Engineer: The target is Enhancer of rudimentary homolog from Naegleria: MSKGHSILLVQFEKSAQSRTYFDYESVSEMADGVCKLFERSLKKINSSKSKVQYSVADLHDWIDRLTDITCLTFKDAAYIPHDRDWIKKTVYNHLKKTVEKANKSNNNNN

The starting nanobody, numbered sequentially, is: EVQLVESGGGVVQPGGSLRLSCVASRIDFAYAYLAWYRQTPGNQRDWLATIDYLGETDYADSVKGRFTVSRDNAKNTVYLQMNSLRPEDTALYYCRDLFTGYWGQGTLVTVSS

This is the structural model for those sequences.
Amino acid sequence: MSKGHSILLVQFEKSAQSRTYFDYESVSEMADGVCKLFERSLKKINSSKSKVQYSVADLHDWIDRLTDITCLTFKDAAYIPHDRDWIKKTVYNHLKKTVEKANKSNNNNN
Amino acid sequence: EVQLVESGGGVVQPGGSLRLSCVASRIDFAYAYLAWYRQTPGNQRDWLATIDYLGETDYADSVKGRFTVSRDNAKNTVYLQMNSLRPEDTALYYCRDLFTGYWGQGTLVTVSS
């Protein structure tokens, strides 16, 4: 198993039938995966709109409303469990890196 | 819509100090990822510093050790403390909310002997 391999365990609703997992090759891909899950949930609620806009607060509130979420990361021949707060911080850092790539190399004018 | 208003610019002698302020409205300031930039005539805006919601900072090499970014969430304000100012620091200074891409209007800093 490669370093950084991540398993995201999610229970979306109170019913145990809503439990599932997602498998990612890296922490960065897991963070992107969480964003995509949230975006998909927004599209279900706003099915009449082709585009949705949201804030970091909306994403963090959504993560807080999930019945359960845990991430296991592979390090040193073992999976290390991480809680909801770690996931929220990891997703935030992912968003930072995304905008940093777009902005630090470019001077943007209004 | 997001609104960012810079203030604190002015005229200062080389070696002097200034503190710039940027007051934000209509943004989720507690989670905002905020930056300071500056611009000289005929040039692109240069990134100077960032501060995230946990208070973690990063700086361009040209200002590291002289400039300090900070935030006060109770006042929806981000600051840029500028020390040991040099004539080449003369510029129009902007704050920016990196997640939304909105810019402030800028505040002018002139460093002259």

Analyst: All structures and changes in binding here are predictions, not measurements.

Engineer: The first step is D52L with F99R. Binder Asp52 touches target Tyr92 and forms a salt bridge with Lys96; binder Phe99 nestles among target Val56, Tyr92, Leu95, Lys96 and Val99. Does predicted affinity go up or down?

Analyst: Far down, with no reliable binding pose. Losing a salt bridge and putting charge into a greasy patch could both hurt. The starting design remains the incumbent, the best so far, on which each step builds.

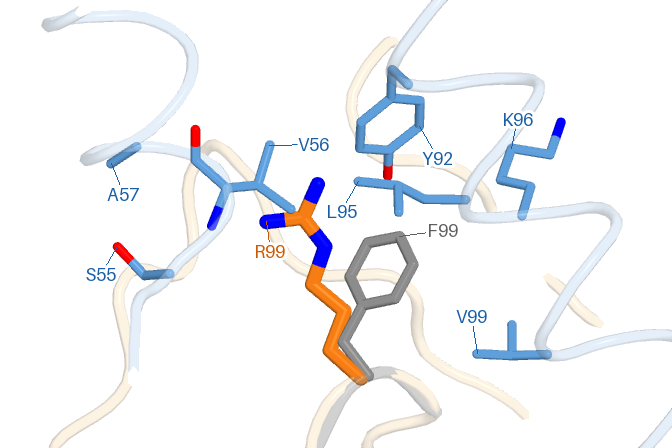
F99R overlaid on the earlier pose, with the old side chain gray, the new orange, and target residues including Val56, Leu95 and Val99 blue. Dashes in these pictures mark polar contacts in a single prediction; the description keeps to bonds found in a majority of the models.

Engineer: Binder Arg96 hydrogen-bonds to target Asn103. How does R96N, with F99G in that patch, affect modelled binding strength?

Analyst: It decreases sharply, and no convincing pose emerges. Glycine probably leaves the phenyl ring's seat empty.

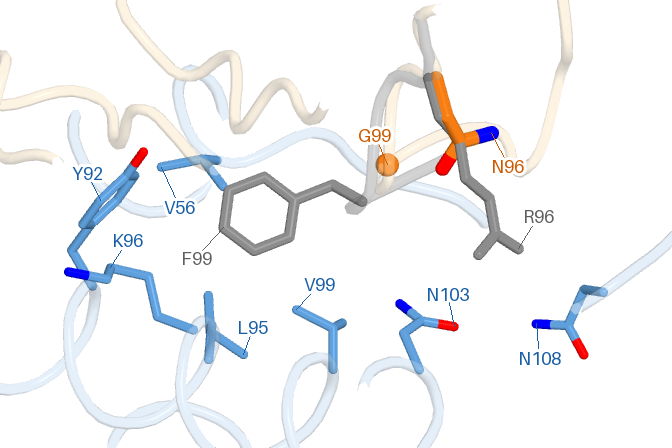
F99G and R96N overlaid on the earlier pose, near target Tyr92, Val99 and Asn103.

Engineer: Binder Tyr53 rests against target Tyr92 and hydrogen-bonds to it through the backbone; binder Gly101 has no lasting contact. Does Y53R with G101T make the binder less effective?

Analyst: No, it is predicted to be about equally effective, so the incumbent stays. Binder Arg53 keeps both interactions, perhaps explaining the tolerance. Binder Thr101 makes no steady contact, while Leu98 now meets target Val99.

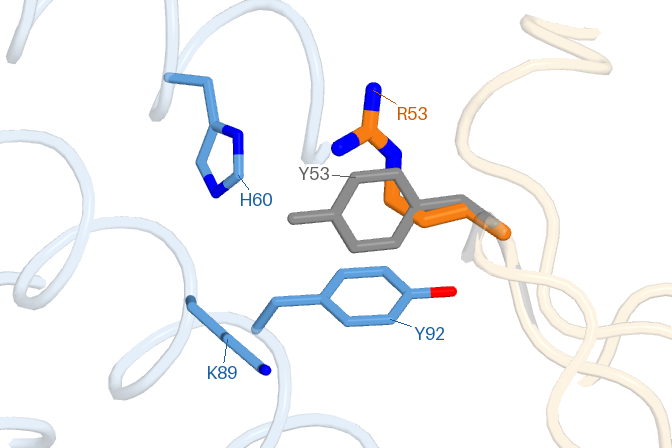
Y53R beside target His60, Lys89 and Tyr92.

Engineer: What do Y53L and R96Y, at those contacts with target Tyr92 and Asn103, do to the complex?

Analyst: They weaken it greatly in the prediction. There is no dependable pose, and I cannot separate their effects.

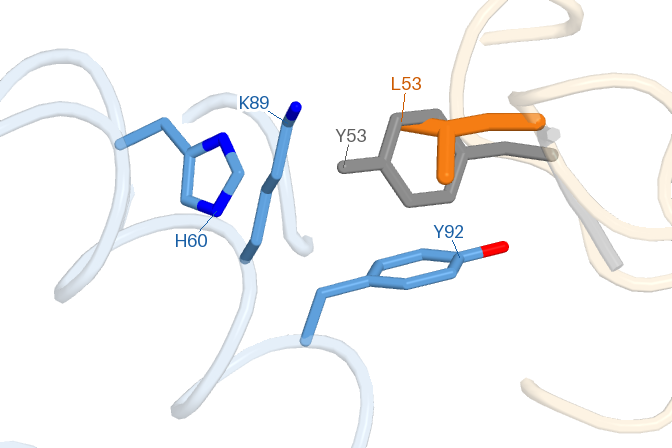
Y53L beside target His60, Lys89 and Tyr92.

Engineer: Binder Tyr31 touches target Val56, Ala57 and His60, with a backbone hydrogen bond to Tyr92. Binder Tyr33 touches target Lys96 and Val99 and hydrogen-bonds to Glu100. Do Y31R and Y33L strengthen binding?

Analyst: Yes, predicted binding strengthens, and this becomes the incumbent. Binder Arg31 keeps the old contacts and adds a hydrogen bond to target His60, despite the like charge of Lys88 nearby. Binder Leu33 retains only target Lys96, and binder Asp28 now reaches target Ala57. The new bond may outweigh the losses, though neither mutation is tested alone.

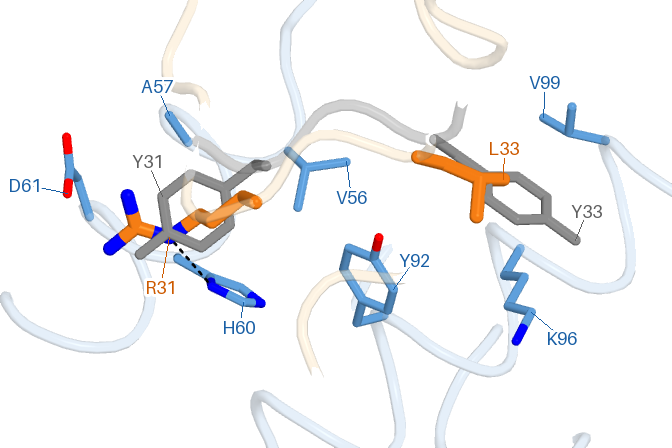
Y31R and Y33L near target His60, Tyr92 and Lys96.

Engineer: Binder Arg96 now only grazes target Asn103, and binder Leu98 brushes target Val99 and Asn103. Which way do R96D and L98G push computed affinity?

Analyst: Down, so both are dropped. Binder Asp96 has no steady partner and Gly98 skims target Val99. Binder Leu33 gains target Val99 and binder Tyr37 hydrogen-bonds to target Asn103, while binder Gln44 loses target Asn108. These mixed changes don't explain the decline.

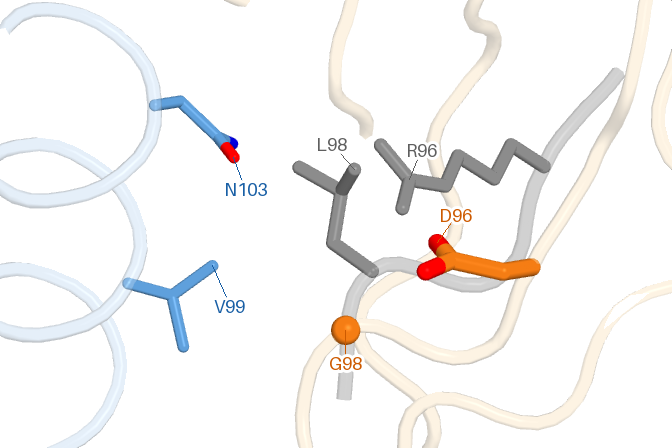
L98G and R96D near target Val99 and Asn103.

Engineer: Binder Leu33 leans on target Lys96, and binder Phe99 still fills its hydrophobic patch. What is the impact of L33F with F99L?

Analyst: Predicted binding strength falls steeply, with no trustworthy pose. Leucine is hydrophobic too, but may not match the ring's shape.

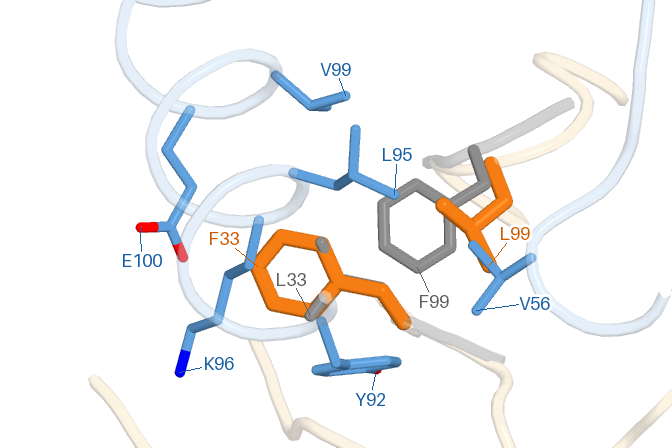
F99L and L33F overlaid on the earlier pose, near target Tyr92, Lys96 and Val99.

Engineer: Do R31N and Y53F, at the contacts around target His60 and Tyr92, make the binder less effective?

Analyst: Yes, far less in the model. Binder Asn31 keeps only its backbone bond to target Tyr92, and binder Asp28 and Gln44 lose their contacts. Binder Phe53 adds target Lys89. Asparagine is plausibly too short to cover arginine's surface.

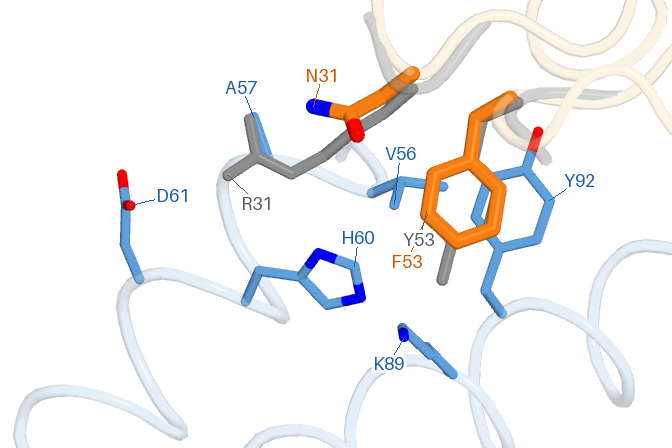
R31N and Y53F near target His60, Lys89 and Tyr92.

Engineer: What do L98V and F99Y, at the light and close contacts with target Val99 respectively, do to the complex?

Analyst: They are predicted to weaken it severely, leaving no credible pose. The hydrophobic patch may not accommodate even an added hydroxyl.

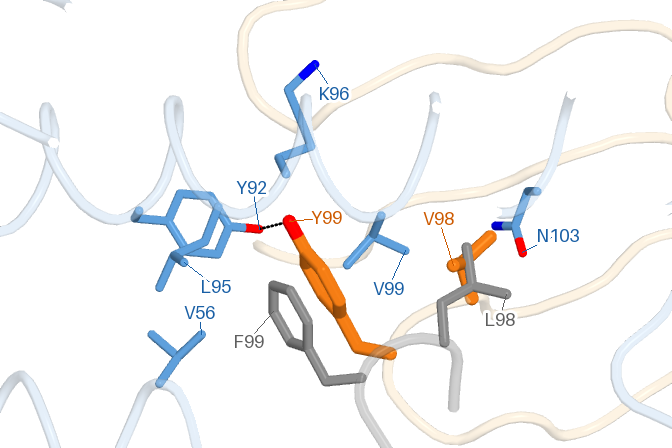
F99Y and L98V near target Val56, Leu95 and Val99.

Engineer: Binder Asp28 sits against target Ala57. Does D28E, with F99L in the hydrophobic patch, strengthen binding?

Analyst: No, modelled binding gets much weaker and the pose is unresolved. F99L now fares badly with two different partners, making it the likelier cause.

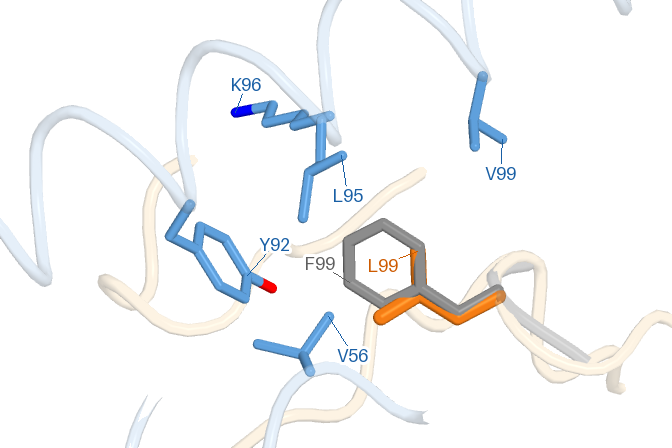
F99L overlaid on the earlier pose, among target Val56, Tyr92 and Leu95.

Engineer: Binder Leu33 meets target Lys96, and binder Tyr53 meets target Tyr92. Do L33F and Y53F move predicted affinity up or down?

Analyst: Far down. Binder Phe33 keeps target Lys96 and adds Glu100, while binder Phe53 keeps both interactions with target Tyr92. The contacts don't account for the drop.

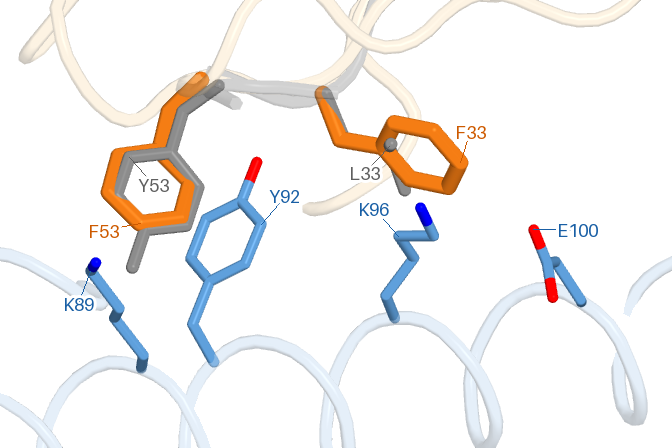
Y53F and L33F near target Tyr92, Lys96 and Glu100.

Engineer: Binder Leu33 and Phe99 both touch target Lys96. How do L33Y and F99I affect binding strength?

Analyst: It is predicted to decrease greatly, with no reliable placement. Tyrosine at binder position 33 docks in the starting design, so I suspect the branched isoleucine.

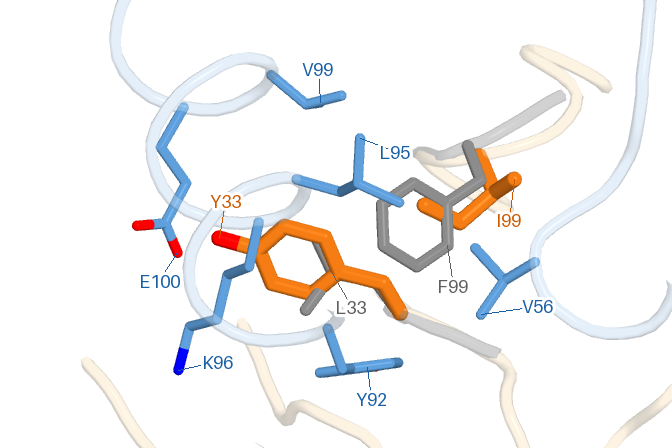
F99I and L33Y overlaid on the earlier pose, near target Leu95, Lys96 and Val99.

Engineer: Do L98I and F99E, both at contacts with target Val99, make the binder less effective?

Analyst: Yes, far less in the prediction, and no pose is convincing. Burying glutamate's charge among hydrophobic side chains is probably costly.

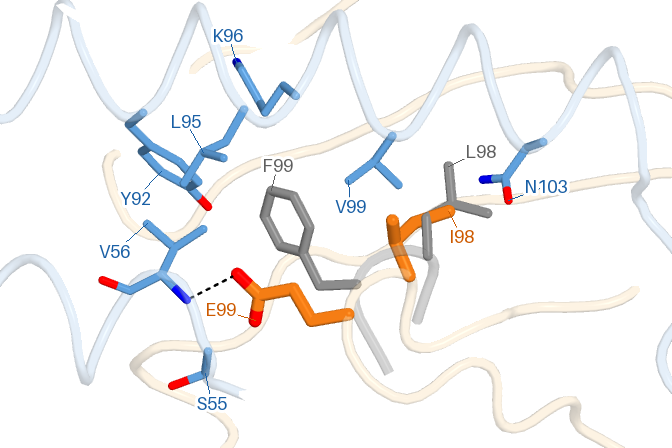
F99E and L98I near target Val56, Leu95 and Val99.

Engineer: Binder Asp52 and Tyr53 both touch target Tyr92, and the aspartate pairs with target Lys96. What do D52Y and Y53L do to the complex?

Analyst: They weaken the modelled complex drastically, leaving its arrangement uncertain. The missing salt bridge is a plausible cause, though Y53L could contribute.

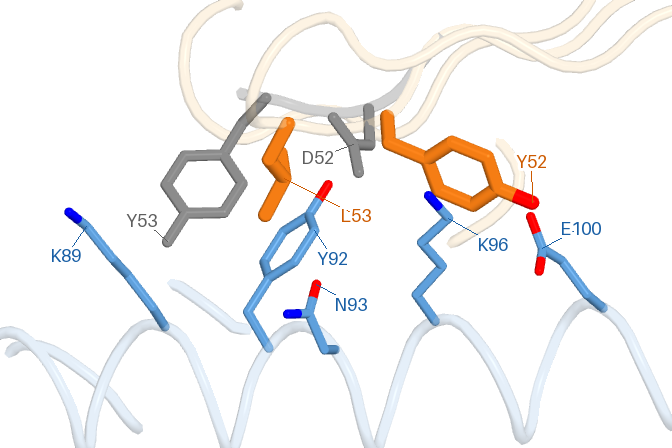
Y53L and D52Y overlaid on the earlier pose, near target Lys89, Tyr92 and Lys96.

Engineer: Binder Asp28 lies against target Ala57, and binder Tyr53 against target Tyr92. Do D28S and Y53W strengthen binding?

Analyst: Yes, predicted binding strengthens, and both join the incumbent. Binder Trp53 keeps both interactions with target Tyr92 and also reaches His60 and Lys89. Binder Ser28 only brushes target Ser55 and Ala57, and binder Gln44 loses target Asn108. The broad indole ring may help by spanning more surface, but the gain belongs to the pair.

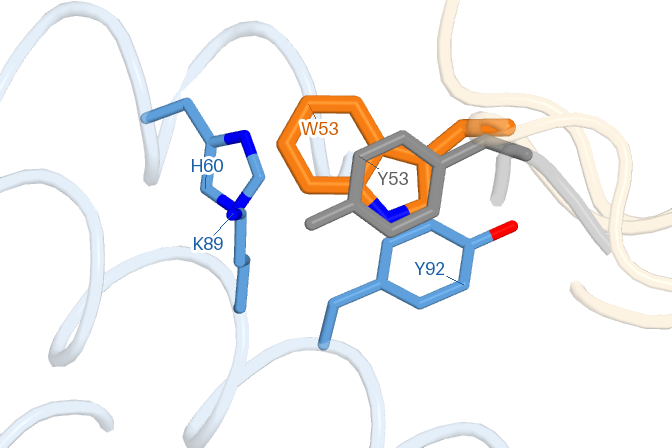
Y53W beside target His60, Lys89 and Tyr92.

Engineer: Binder Arg31 and Trp53 now share target His60 and Tyr92. Which way do R31N and W53L push computed affinity?

Analyst: Far down, without a dependable pose. Two smaller side chains probably leave that surface uncovered.

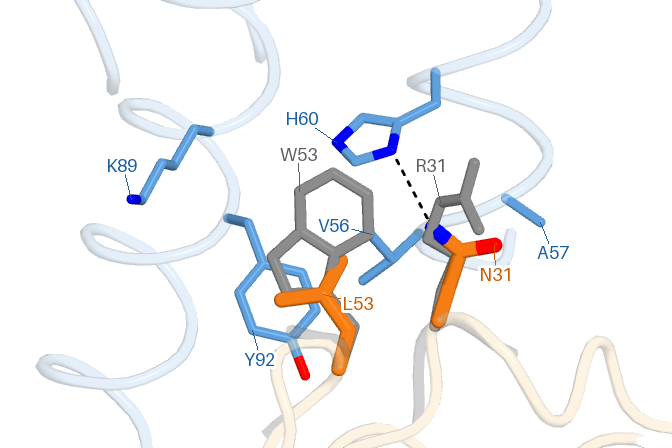
R31N and W53L near target His60, Lys89 and Tyr92.

Engineer: Binder Arg31 hydrogen-bonds to target His60, while binder Thr100 has no lasting contact. What is the impact of R31Y with T100Q?

Analyst: Predicted binding strength decreases sharply. Binder Tyr31 keeps the packing and backbone bond but lacks the hydrogen bond to target His60; binder Gln100 grazes target Tyr54 and Ser55. That suggests the lost bond matters, although T100Q may share the blame.

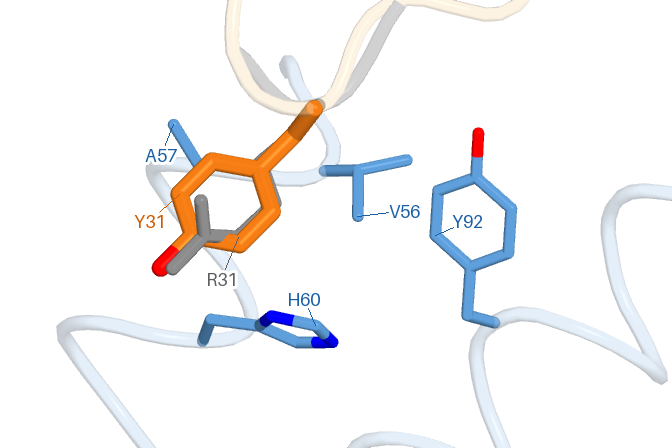
R31Y beside target Val56, Ala57, His60 and Tyr92.

Engineer: Binder Thr50 skims target Glu100, and binder Leu54 rests on target Lys89. Do T50L and L54G make the binder less effective?

Analyst: Yes, it is predicted to be less effective. Binder Leu50 settles against target Glu100, but binder Gly54 has no steady partner. Lost packing or a floppier loop could outweigh the new contact.

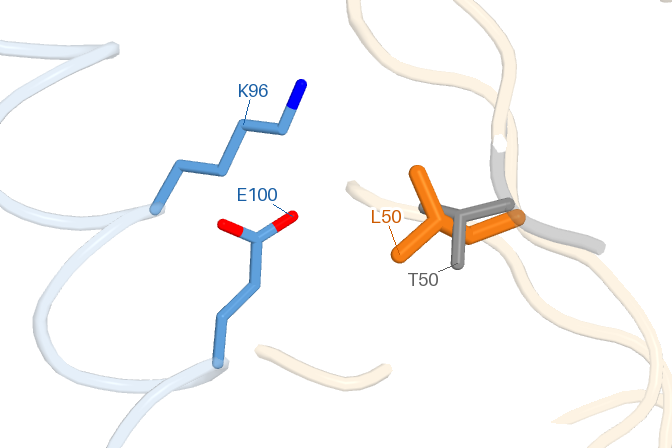
T50L beside target Lys96 and Glu100.

Engineer: Binder Leu98 still brushes target Val99 and Asn103, beside binder Phe99 in its patch. What do L98K and F99L do to the complex?

Analyst: They weaken it greatly in the model, with no credible pose. Leucine again seems a poor substitute for the ring, and the new lysine may also hurt.

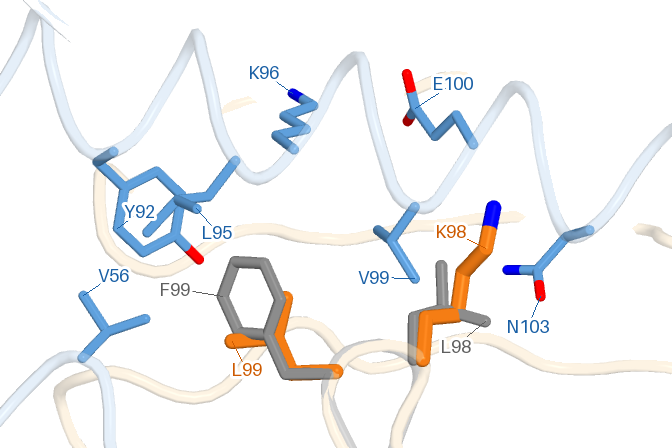
F99L and L98K overlaid on the earlier pose, near target Tyr92, Val99 and Asn103.

Engineer: Which design is best overall?

Analyst: The incumbent carrying D28S, Y31R, Y33L and Y53W. It is predicted to bind far better than the start, with moderate confidence in its interface. Its sequence is: EVQLVESGGGVVQPGGSLRLSCVASRISFARALLAWYRQTPGNQRDWLATIDWLGETDYADSVKGRFTVSRDNAKNTVYLQMNSLRPEDTALYYCRDLFTGYWGQGTLVTVSS

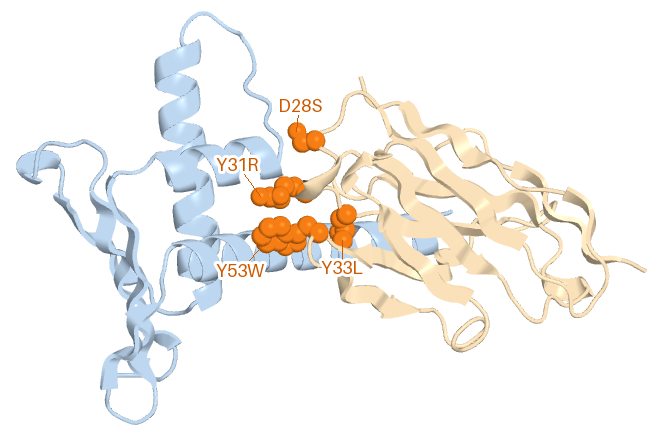
The whole final complex, with the target pale blue, the binder pale orange and the side chains that differ from the start as orange spheres.

Engineer: What does this target want from a binder?

Analyst: The predictions favor surrounding Tyr92 on the target's helical face, with backbone hydrogen bonds from binder positions 31, 32 and 53. Mutations always come in pairs here, so individual preferences are inferences.

In the binder's CDR3, they favor Phe99 in the patch around target Val56, Leu95 and Val99. Every variant replacing it, whether with a charged residue, an aliphatic one, glycine or even tyrosine, lacks a reliable pose.

In CDR1, they favor a long hydrogen-bonding side chain, Arg31, reaching target His60, and leucine at binder position 33 against target Lys96. In CDR2, they favor the acidic Asp52 opposite target Lys96, the broad binder Trp53 across target His60, Lys89 and Tyr92, and binder Leu54 against target Lys89.

They argue against asparagine at binder position 31, phenylalanine at 33, leucine or phenylalanine at 53, removing the charge at 52 and, most consistently, replacing Phe99.